# Fitting a minibinder to a DUF4920 protein

Let's begin with the surface our binder covers. The target is a DUF4920 domain-containing protein from Marinihelvus fidelis, and it presents a stretch of beta strands bordered by loops. Aromatic and other nonpolar side chains lie among charged ones here, so a partner has to accommodate both. Ours is a helical minibinder of 80 residues.

Here is the target: MGDVTRLSAPVESTAEYEVFGDAMTDKAPGLSVSEAVASLGDNGPESVRVTTTINKVCQKKGCFFIAQEGDTVVRVTFHDYAFFIPTDTAGKPVTLVGELVRTPISQAQADHYADDLGEAPEPIAGAFEYAIEASSVLIQR

And here is the starting binder: GPAEDDFSDEELEFFFTPQFVFSLHRWRRRRAAGERPTAEDLIEAALAAARKILSERELREFREFLEERVREYGLPEEPQ

Here is the predicted structure of the unmutated complex.
Amino acid sequence: MGDVTRLSAPVESTAEYEVFGDAMTDKAPGLSVSEAVASLGDNGPESVRVTTTINKVCQKKGCFFIAQEGDTVVRVTFHDYAFFIPTDTAGKPVTLVGELVRTPISQAQADHYADDLGEAPEPIAGAFEYAIEASSVLIQR
Amino acid sequence: GPAEDDFSDEELEFFFTPQFVFSLHRWRRRRAAGERPTAEDLIEAALAAARKILSERELREFREFLEERVREYGLPEEPQ
Repeated sequence: MGDVTRLSAPVESTAEYEVFGDAMTDKAPGLSVSEAVASLGDNGPESVRVTTTINKVCQKKGCFFIAQEGDTVVRVTFHDYAFFIPTDTAGKPVTLVGELVRTPISQAQADHYADDLGEAPEPIAGAFEYAIEASSVLIQR
Repeated sequence: GPAEDDFSDEELEFFFTPQFVFSLHRWRRRRAAGERPTAEDLIEAALAAARKILSERELREFREFLEERVREYGLPEEPQ
């Protein structure tokens, strides 16, 4: 029996699931991570409902988790750090409501002085990072 | 102790960029609503939220990161 940290109480708890953060009255499944990122127009933010599996949870406080579908990795943090999830939730199905962004890795660095500086290592153009700031999270037991 | 409980550098990288991006979006919405926030307003709001999970050392690193980002984006230092 390992240590489990549960800093937040669920706002709803049943034998099948726990809800953290804002109440989730509509519990329908959302898009997969792959579907959500494919539907993102520009870099966002875009409101999303996503259903996926928790891959890795911050063991310190449960203050973020990682979801991965194929080569797509999404970092999920919680709005205003208003709630945390249990640290023993890796492998569990999750449905979240929040906002999704795509972040180009080096665009801001490249834009200002590229012409004059003749720089050291090239920015990694075209690579992206995906993040969700969730306001409500439903975790299956 | 607290220093042993700090996030790793890799974990901080998972936070810093998306936190700036979401803070920038909130900052831009304030301007669209008629407010005149400064670069420091963005930084202070982001730090206030992050105090719930970051140590004092990590907050200093986050502030430095945010200062560089607002400078790169040319955000105003005074209300305008």

The binder lays its first helix across the strands, passing the target's Arg75, Val101 and Ala131. From the binder's loops, Phe7 and Ile53 reach a neighboring patch around the target's Cys63. Everything we will look at, structures and changes in binding alike, is computed rather than measured.

## 1. Arginine in place of Thr17

Swap in arginine in place of Thr17, and we end up with a stronger predicted binder. On the binder's first helix, threonine rests against the target's Thr103. Arginine reaches the target's Glu129 instead, lying against it and forming a salt bridge. Elsewhere, binder Glu13 loses a backbone hydrogen bond to target Arg75, and binder Phe15 leaves target Phe64. The longer reach, the charge pairing or both may outweigh those losses. We carry arginine forward.

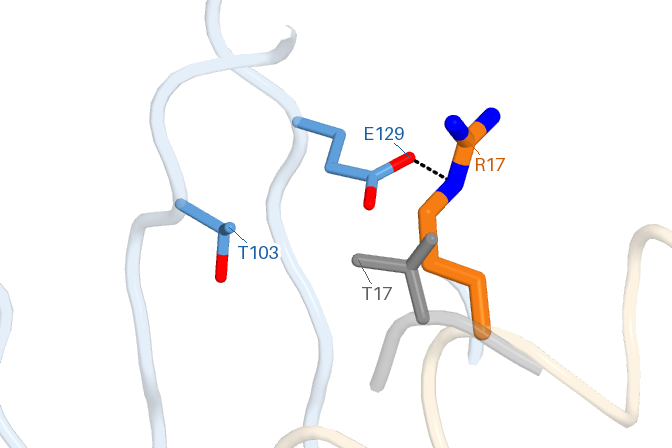
Arginine in place of Thr17, with the old side chain in gray, the new one in orange, and the target's Thr103 and Glu129 in blue. Dashes in these pictures mark polar contacts in a single prediction; the text follows the consensus of the predictions, so the two can differ.

## 2. Leucine in place of Phe15

With leucine in place of Phe15, the binder is predicted to hold the target more firmly. By now this first-helix phenylalanine leans only on the target's Tyr81, whereas leucine fits against Cys63 and Phe64 as well. Backbone hydrogen bonds also form from binder Asp5 to target Lys60 and from binder Glu13 to target Arg75. A compact, branched side chain seems to suit this nonpolar patch better than a broad ring. Leucine stays.

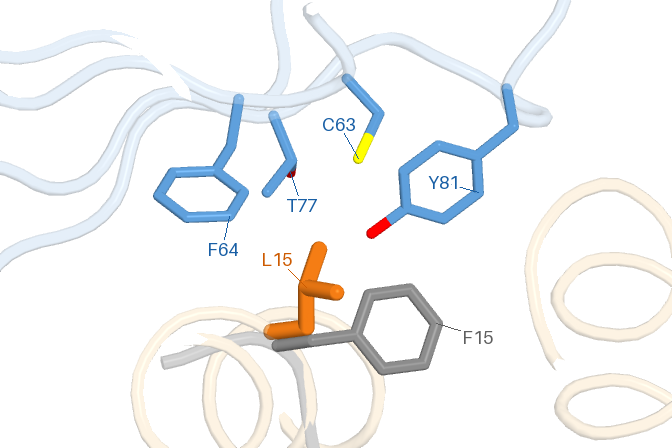
Leucine in place of Phe15, beside the target's Cys63, Phe64, Thr77 and Tyr81.

## 3. Asparagine in place of Ala50

Putting asparagine in place of Ala50 is expected to make binding weaker. Alanine, on the second helix, has no lasting contact with the target, while asparagine touches the target's Tyr81 and hydrogen-bonds to it. Binder Glu11 also gains a hydrogen bond to the backbone of target Gln59. However, binder Lys52 loses its salt bridge with target Asp80, and binder Pro18 leaves target Ala131. Perhaps accommodating a larger, polar group costs more than its bond repays. We keep alanine.

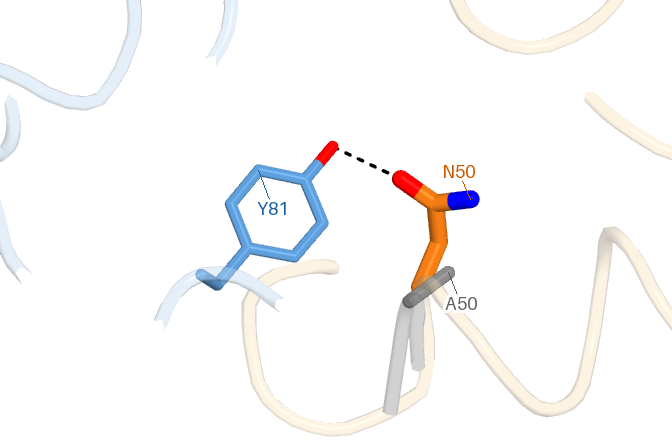
Asparagine in place of Ala50, with the target's Tyr81.

## 4. Alanine in place of Pro18

Alanine in place of Pro18 renders the binder less potent in its predicted binding. Proline, in the first helix, sits against the target's Arg75 and Ala131, but alanine merely grazes the target's Thr77. The binder shifts, and although its His25 finds target Asn43, its Glu13 loses the bond to target Arg75 and its Arg29 loses a salt bridge with target Glu99. With these neighbors, proline may help seat the helix. The best design so far is unchanged.

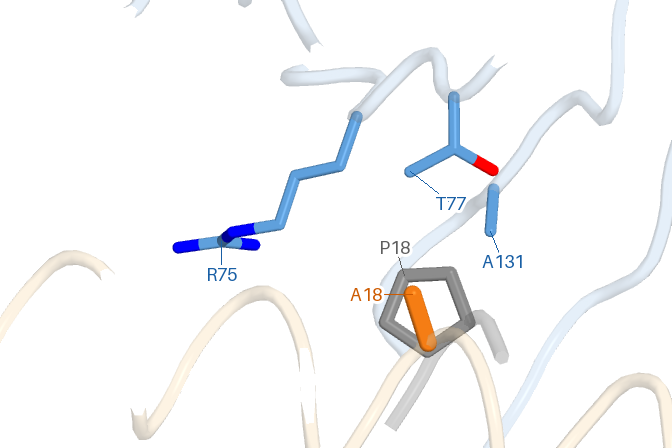
Alanine in place of Pro18, near the target's Arg75, Thr77 and Ala131.

## 5. Histidine, alanine and leucine at 14, 18 and 22

Swap in histidine in place of Phe14, alanine in place of Pro18 and leucine in place of Phe22, and the prediction is a stronger binder. All lie on the first helix. Histidine preserves the phenylalanine's packing against the target's Phe64, Ile66 and Arg75, and adds a hydrogen bond to that arginine. Alanine now rests on Arg75 too. Leucine retains the target's Ala131 and Glu133 but gives up Glu99, Val101 and Ile132.

Notice that the alanine that hurt alone now belongs to a favorable combination. Smaller side chains may let the helix settle differently, but we cannot credit any single mutation. All three go forward.

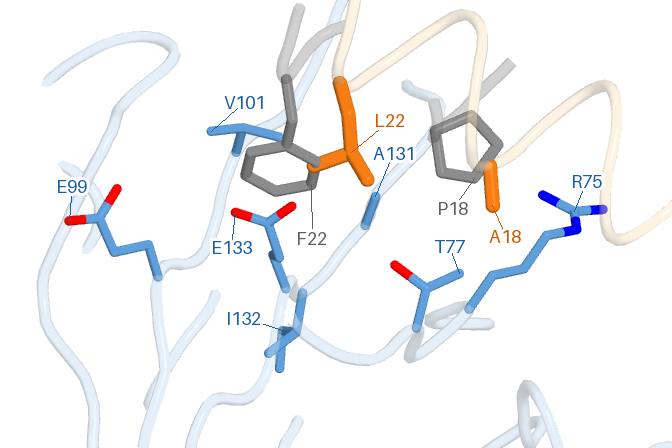
Leucine in place of Phe22 and alanine in place of Pro18, with target residues including Arg75, Val101, Ala131 and Glu133.

## 6. Arginine, alanine and tyrosine at 11, 24 and 68

With arginine in place of Glu11, alanine in place of Leu24 and tyrosine in place of Glu68, the binder is predicted to hold the target far less firmly. Beforehand, on the first helix, Glu11 hydrogen-bonds to the backbone of target Gln59 and lies against target Phe64, while Leu24 touches target Thr103. Glu68, on the third helix, only brushes target His112.

The variant cannot be placed reliably, so its contacts are unknown. Reversing a charge beside a lysine-bearing target loop is a plausible cause, though this step does not isolate it. We keep none of these mutations.

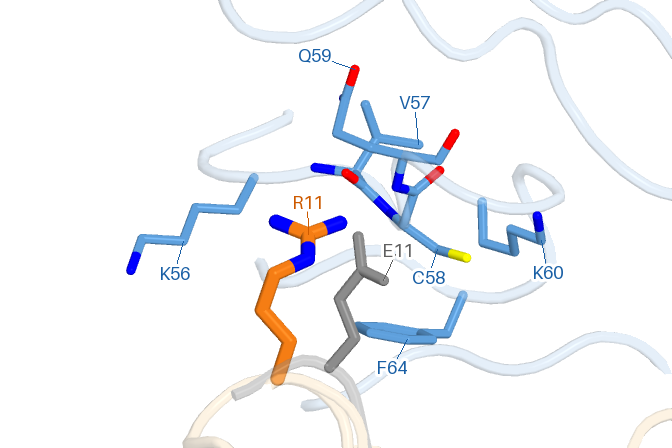
Arginine in place of Glu11, with the variant laid onto the earlier design's pose beside the target's Lys56 through Lys60 and Phe64.

## 7. Arginine in place of Lys52

Putting arginine in place of Lys52 should leave predicted binding about the same. Lysine, in a binder loop, hydrogen-bonds to the backbone of the target's Asp80. Arginine lies against that aspartate instead, and binder Ile53 loses touch with target Lys61. Either long, positive side chain seems acceptable here, and lysine remains.

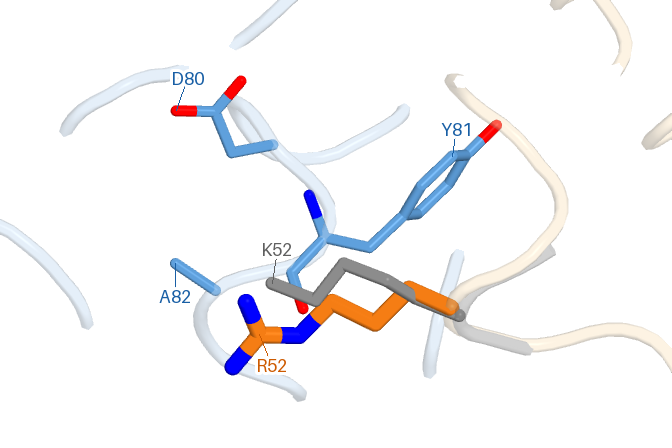
Arginine in place of Lys52, alongside the target's Asp80, Tyr81 and Ala82.

## 8. Alanine in place of Glu4

Alanine in place of Glu4 renders the binder neither clearly more nor less potent in modelled binding. Glutamate, in the binder's opening loop, makes a backbone hydrogen bond to the target's Lys60, while alanine makes no persistent contact. That bond appears dispensable, perhaps because binder Asp5 holds the same lysine. We stay with glutamate.

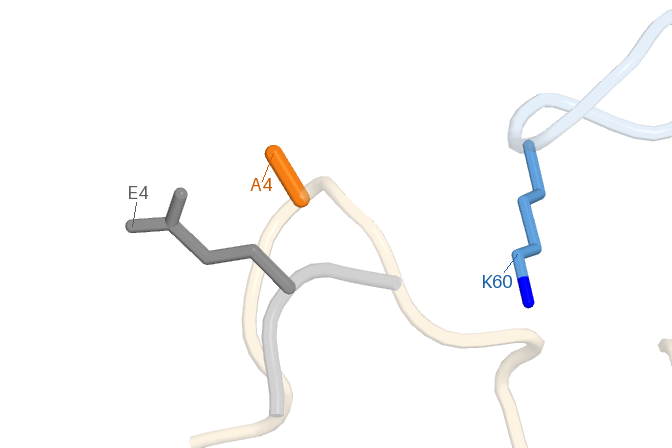
Alanine in place of Glu4, with the target's Lys60.

## 9. Leucine in place of Arg17

Swap in leucine in place of Arg17, and the design is predicted to bind much like the best design so far. Arginine has its salt bridge with target Glu129 and now a hydrogen bond to target Tyr113, but it also sits near the positive charge of target Arg75. Leucine simply lies against Arg75. Losing the polar bonds may be balanced by relieving that repulsion, so the salt bridge from step 1 does not look essential. Arginine stays.

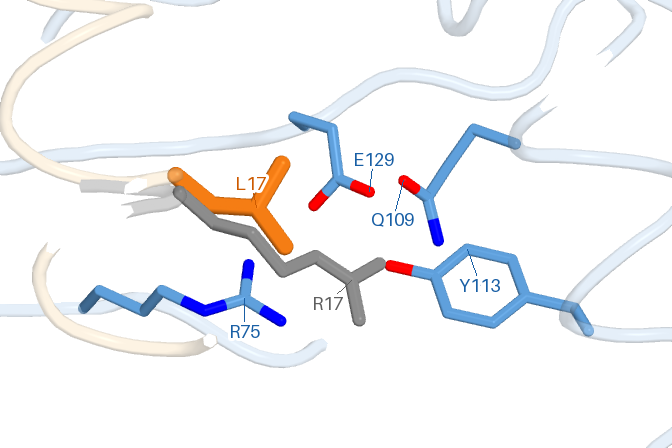
Leucine in place of Arg17, among the target's Arg75, Gln109, Tyr113 and Glu129.

## 10. Isoleucine, leucine and tyrosine at 24, 26 and 69

With isoleucine in place of Leu24, leucine in place of Arg26 and tyrosine in place of Arg69, the modelled binder holds the target about as firmly. On the first helix, isoleucine maintains the contact with target Thr103, while leucine gives up the salt bridge to target Glu133 and finds no steady partner. On the third helix, tyrosine only skims target Gln109, where arginine rested. Binder Val21 gains contact with target Glu129, so the losses may be offset, or simply minor. We leave this set behind.

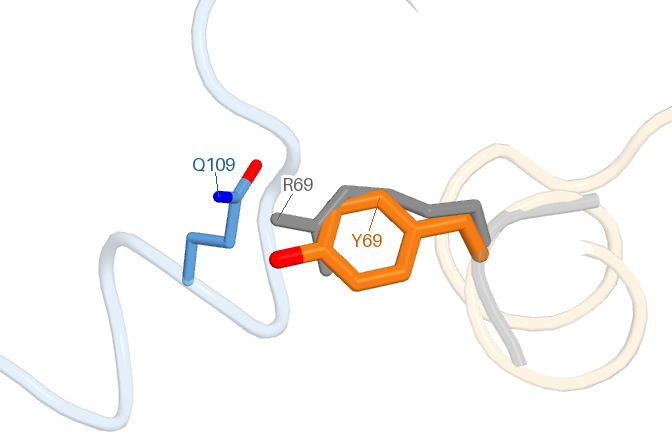
Tyrosine in place of Arg69, next to the target's Gln109.

## 11. Tyrosine in place of Val21

Introducing tyrosine in place of Val21 is expected to make little difference to binding. From the first helix, valine touches the target's Arg102, Thr103 and Ala131. Tyrosine keeps Thr103 and extends to target Glu129, forming a hydrogen bond. Meanwhile, binder Arg17 abandons the target's Glu129 and Tyr113 for Gln109. It looks like an exchange of partners with no net gain, and we retain valine.

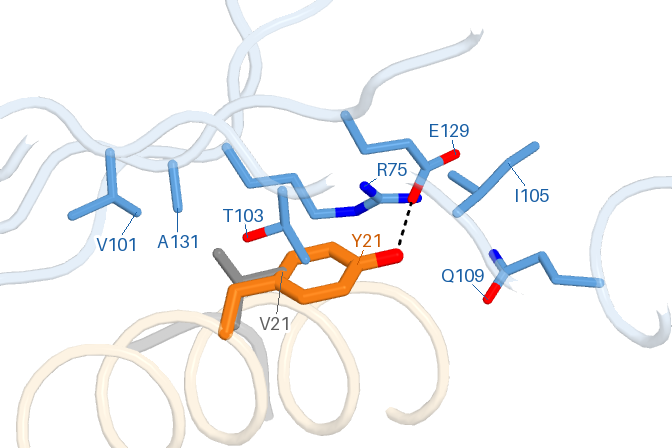
Tyrosine in place of Val21, with target residues including Thr103, Gln109, Glu129 and Ala131.

## 12. Leucine in place of His25

Leucine in place of His25 leaves the binder's predicted potency essentially unchanged. Both side chains reach from the first helix to the target's Gly44, Pro45 and Val101. This suggests that covering the small, largely nonpolar patch does not require histidine's polar ring. The best design so far keeps histidine.

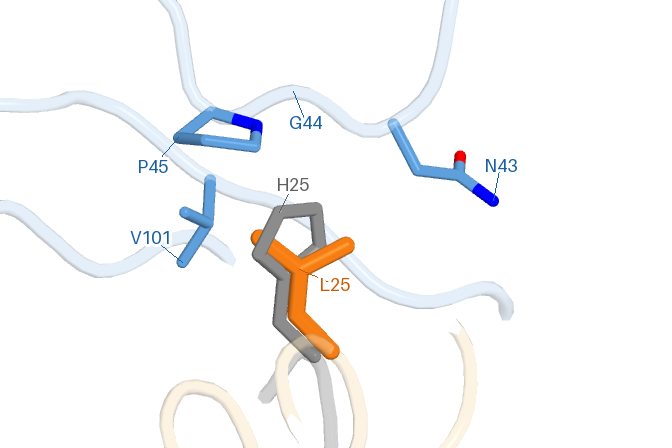
Leucine in place of His25, beside the target's Asn43, Gly44, Pro45 and Val101.

## 13. Lysine in place of Glu11

Swap in lysine in place of Glu11, and we end up with a far weaker predicted binder. Glutamate's hydrogen bond to the backbone of target Gln59 and its contact with target Phe64 disappear, and lysine finds no stable replacement. The binder shifts, its Asp5 loses the bond to target Lys60, and its Phe7 comes away from the target's Cys58 and Lys60.

A carboxylate can accept a hydrogen bond from a backbone amide, which lysine's charged tip cannot, and the target's nearby lysines may repel another positive charge. That reading also fits the arginine in step 6, but here a single mutation is enough. We keep glutamate.

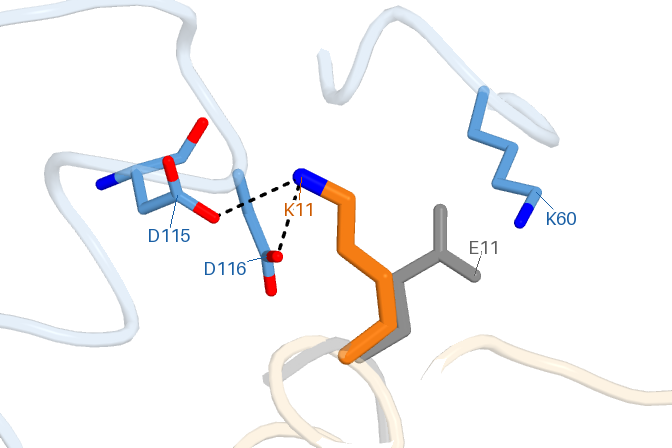
Lysine in place of Glu11, with the old binder laid onto the new pose and the target's Lys60, Asp115 and Asp116 drawn.

## 14. Leucine, valine and arginine at 25, 53 and 73

With leucine in place of His25, valine in place of Ile53 and arginine in place of Tyr73, the binder's computed hold is about as firm as before. Leucine again covers the patch around target Pro45. In the binder's loop, valine keeps the target's Tyr81 and Phe84, loses Cys63, and trades packing against Lys61 for a backbone hydrogen bond. On the third helix, arginine preserves the bond to the backbone of target Pro104 and the contact with Ser106, exchanging target Gln109 for Gln107. Much of the footprint survives, which may explain the result. None is carried forward.

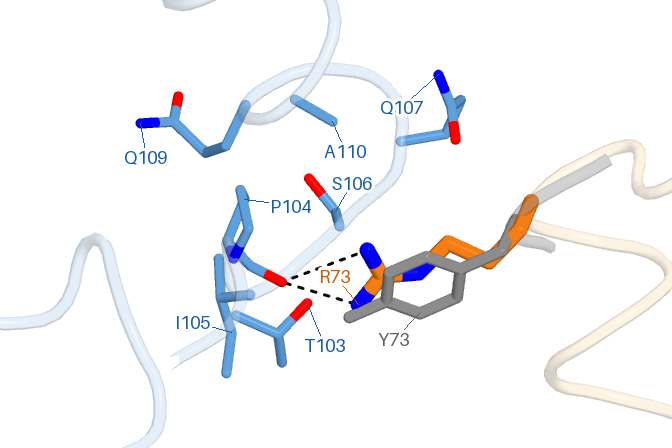
Arginine in place of Tyr73, with target residues including Pro104, Ser106, Gln107 and Gln109.

## 15. Phenylalanine in place of Leu24

Adding phenylalanine in place of Leu24 should make predicted binding much the same. The larger ring meets only the target's Thr103, just as leucine does, so extra bulk on this part of the first helix apparently finds no extra surface. Elsewhere, binder Val21 gains target Glu129, while binder Arg17 and Lys52 lose their hydrogen bonds to target Tyr113 and Asp80, respectively. Leucine remains.

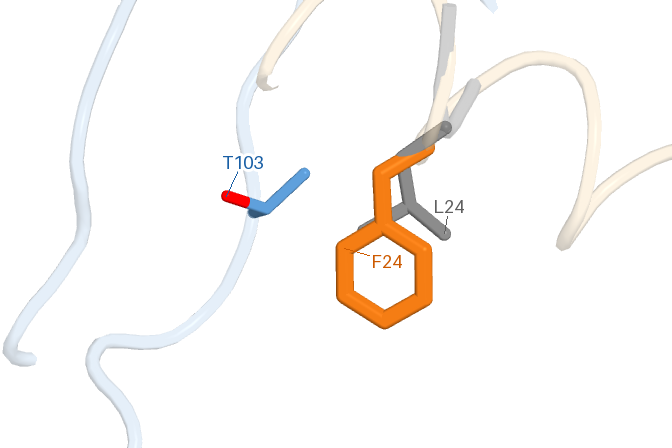
Phenylalanine in place of Leu24, with the target's Thr103.

## 16. Asparagine in place of Glu72

Asparagine in place of Glu72 renders the binder about equally potent in predicted binding. Glutamate, on the third helix, rests on the target's Ala108. Asparagine keeps that contact and adds a backbone hydrogen bond to target Ser106 and a hydrogen bond to target Gln109. Binder Glu68 and Arg69 gain hydrogen bonds too, while binder Tyr73 loses its bond to Gln109. The contacts do not explain why this richer network brings no gain. We keep glutamate.

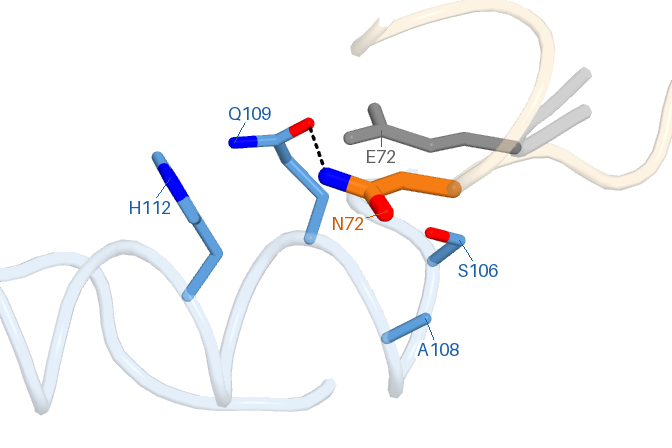
Asparagine in place of Glu72, near the target's Ser106, Ala108, Gln109 and His112.

## What this target wants

The best design overall comes from step 5: GPAEDDFSDEELEHLFRAQFVLSLHRWRRRRAAGERPTAEDLIEAALAAARKILSERELREFREFLEERVREYGLPEEPQ

It carries histidine in place of Phe14, leucine in place of Phe15, arginine in place of Thr17, alanine in place of Pro18 and leucine in place of Phe22. Its predicted binding is far better than that of the starting design, and its interface is modelled with confidence.

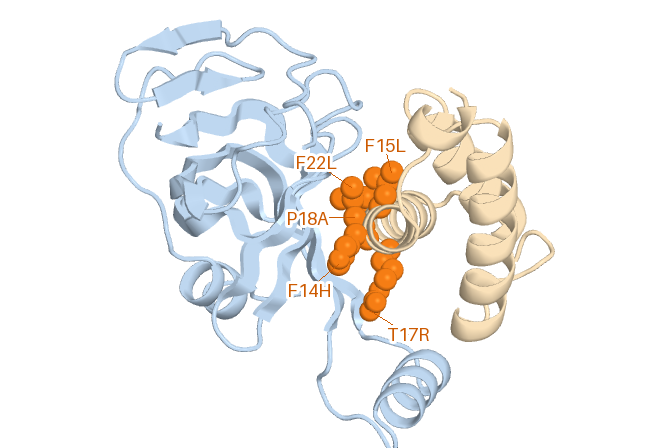
The whole final complex, with the target in pale blue, the binder in pale orange and the side chains that differ from the start as orange spheres.

So what do the predictions favor? The binder's first helix carries much of the interface. They favor glutamate at position 11, facing the backbone of target Gln59, and leucine at 15, against the target's Phe64 and Tyr81. Binder His14, Ala18 and Leu22 are favored as a group, spanning the strands from target Arg75 to Glu133. At binder position 17, arginine improves on threonine, and leucine later does about as well as arginine. The binder's nonpolar Phe7 and Ile53 cover the patch around target Cys63.

There is more freedom at binder positions 4, 21, 24, 25, 52 and 72, where the substitutions tried change little. The predictions argue against asparagine at 50, against alanine at 18 without its companion mutations, and above all against a positive charge at 11.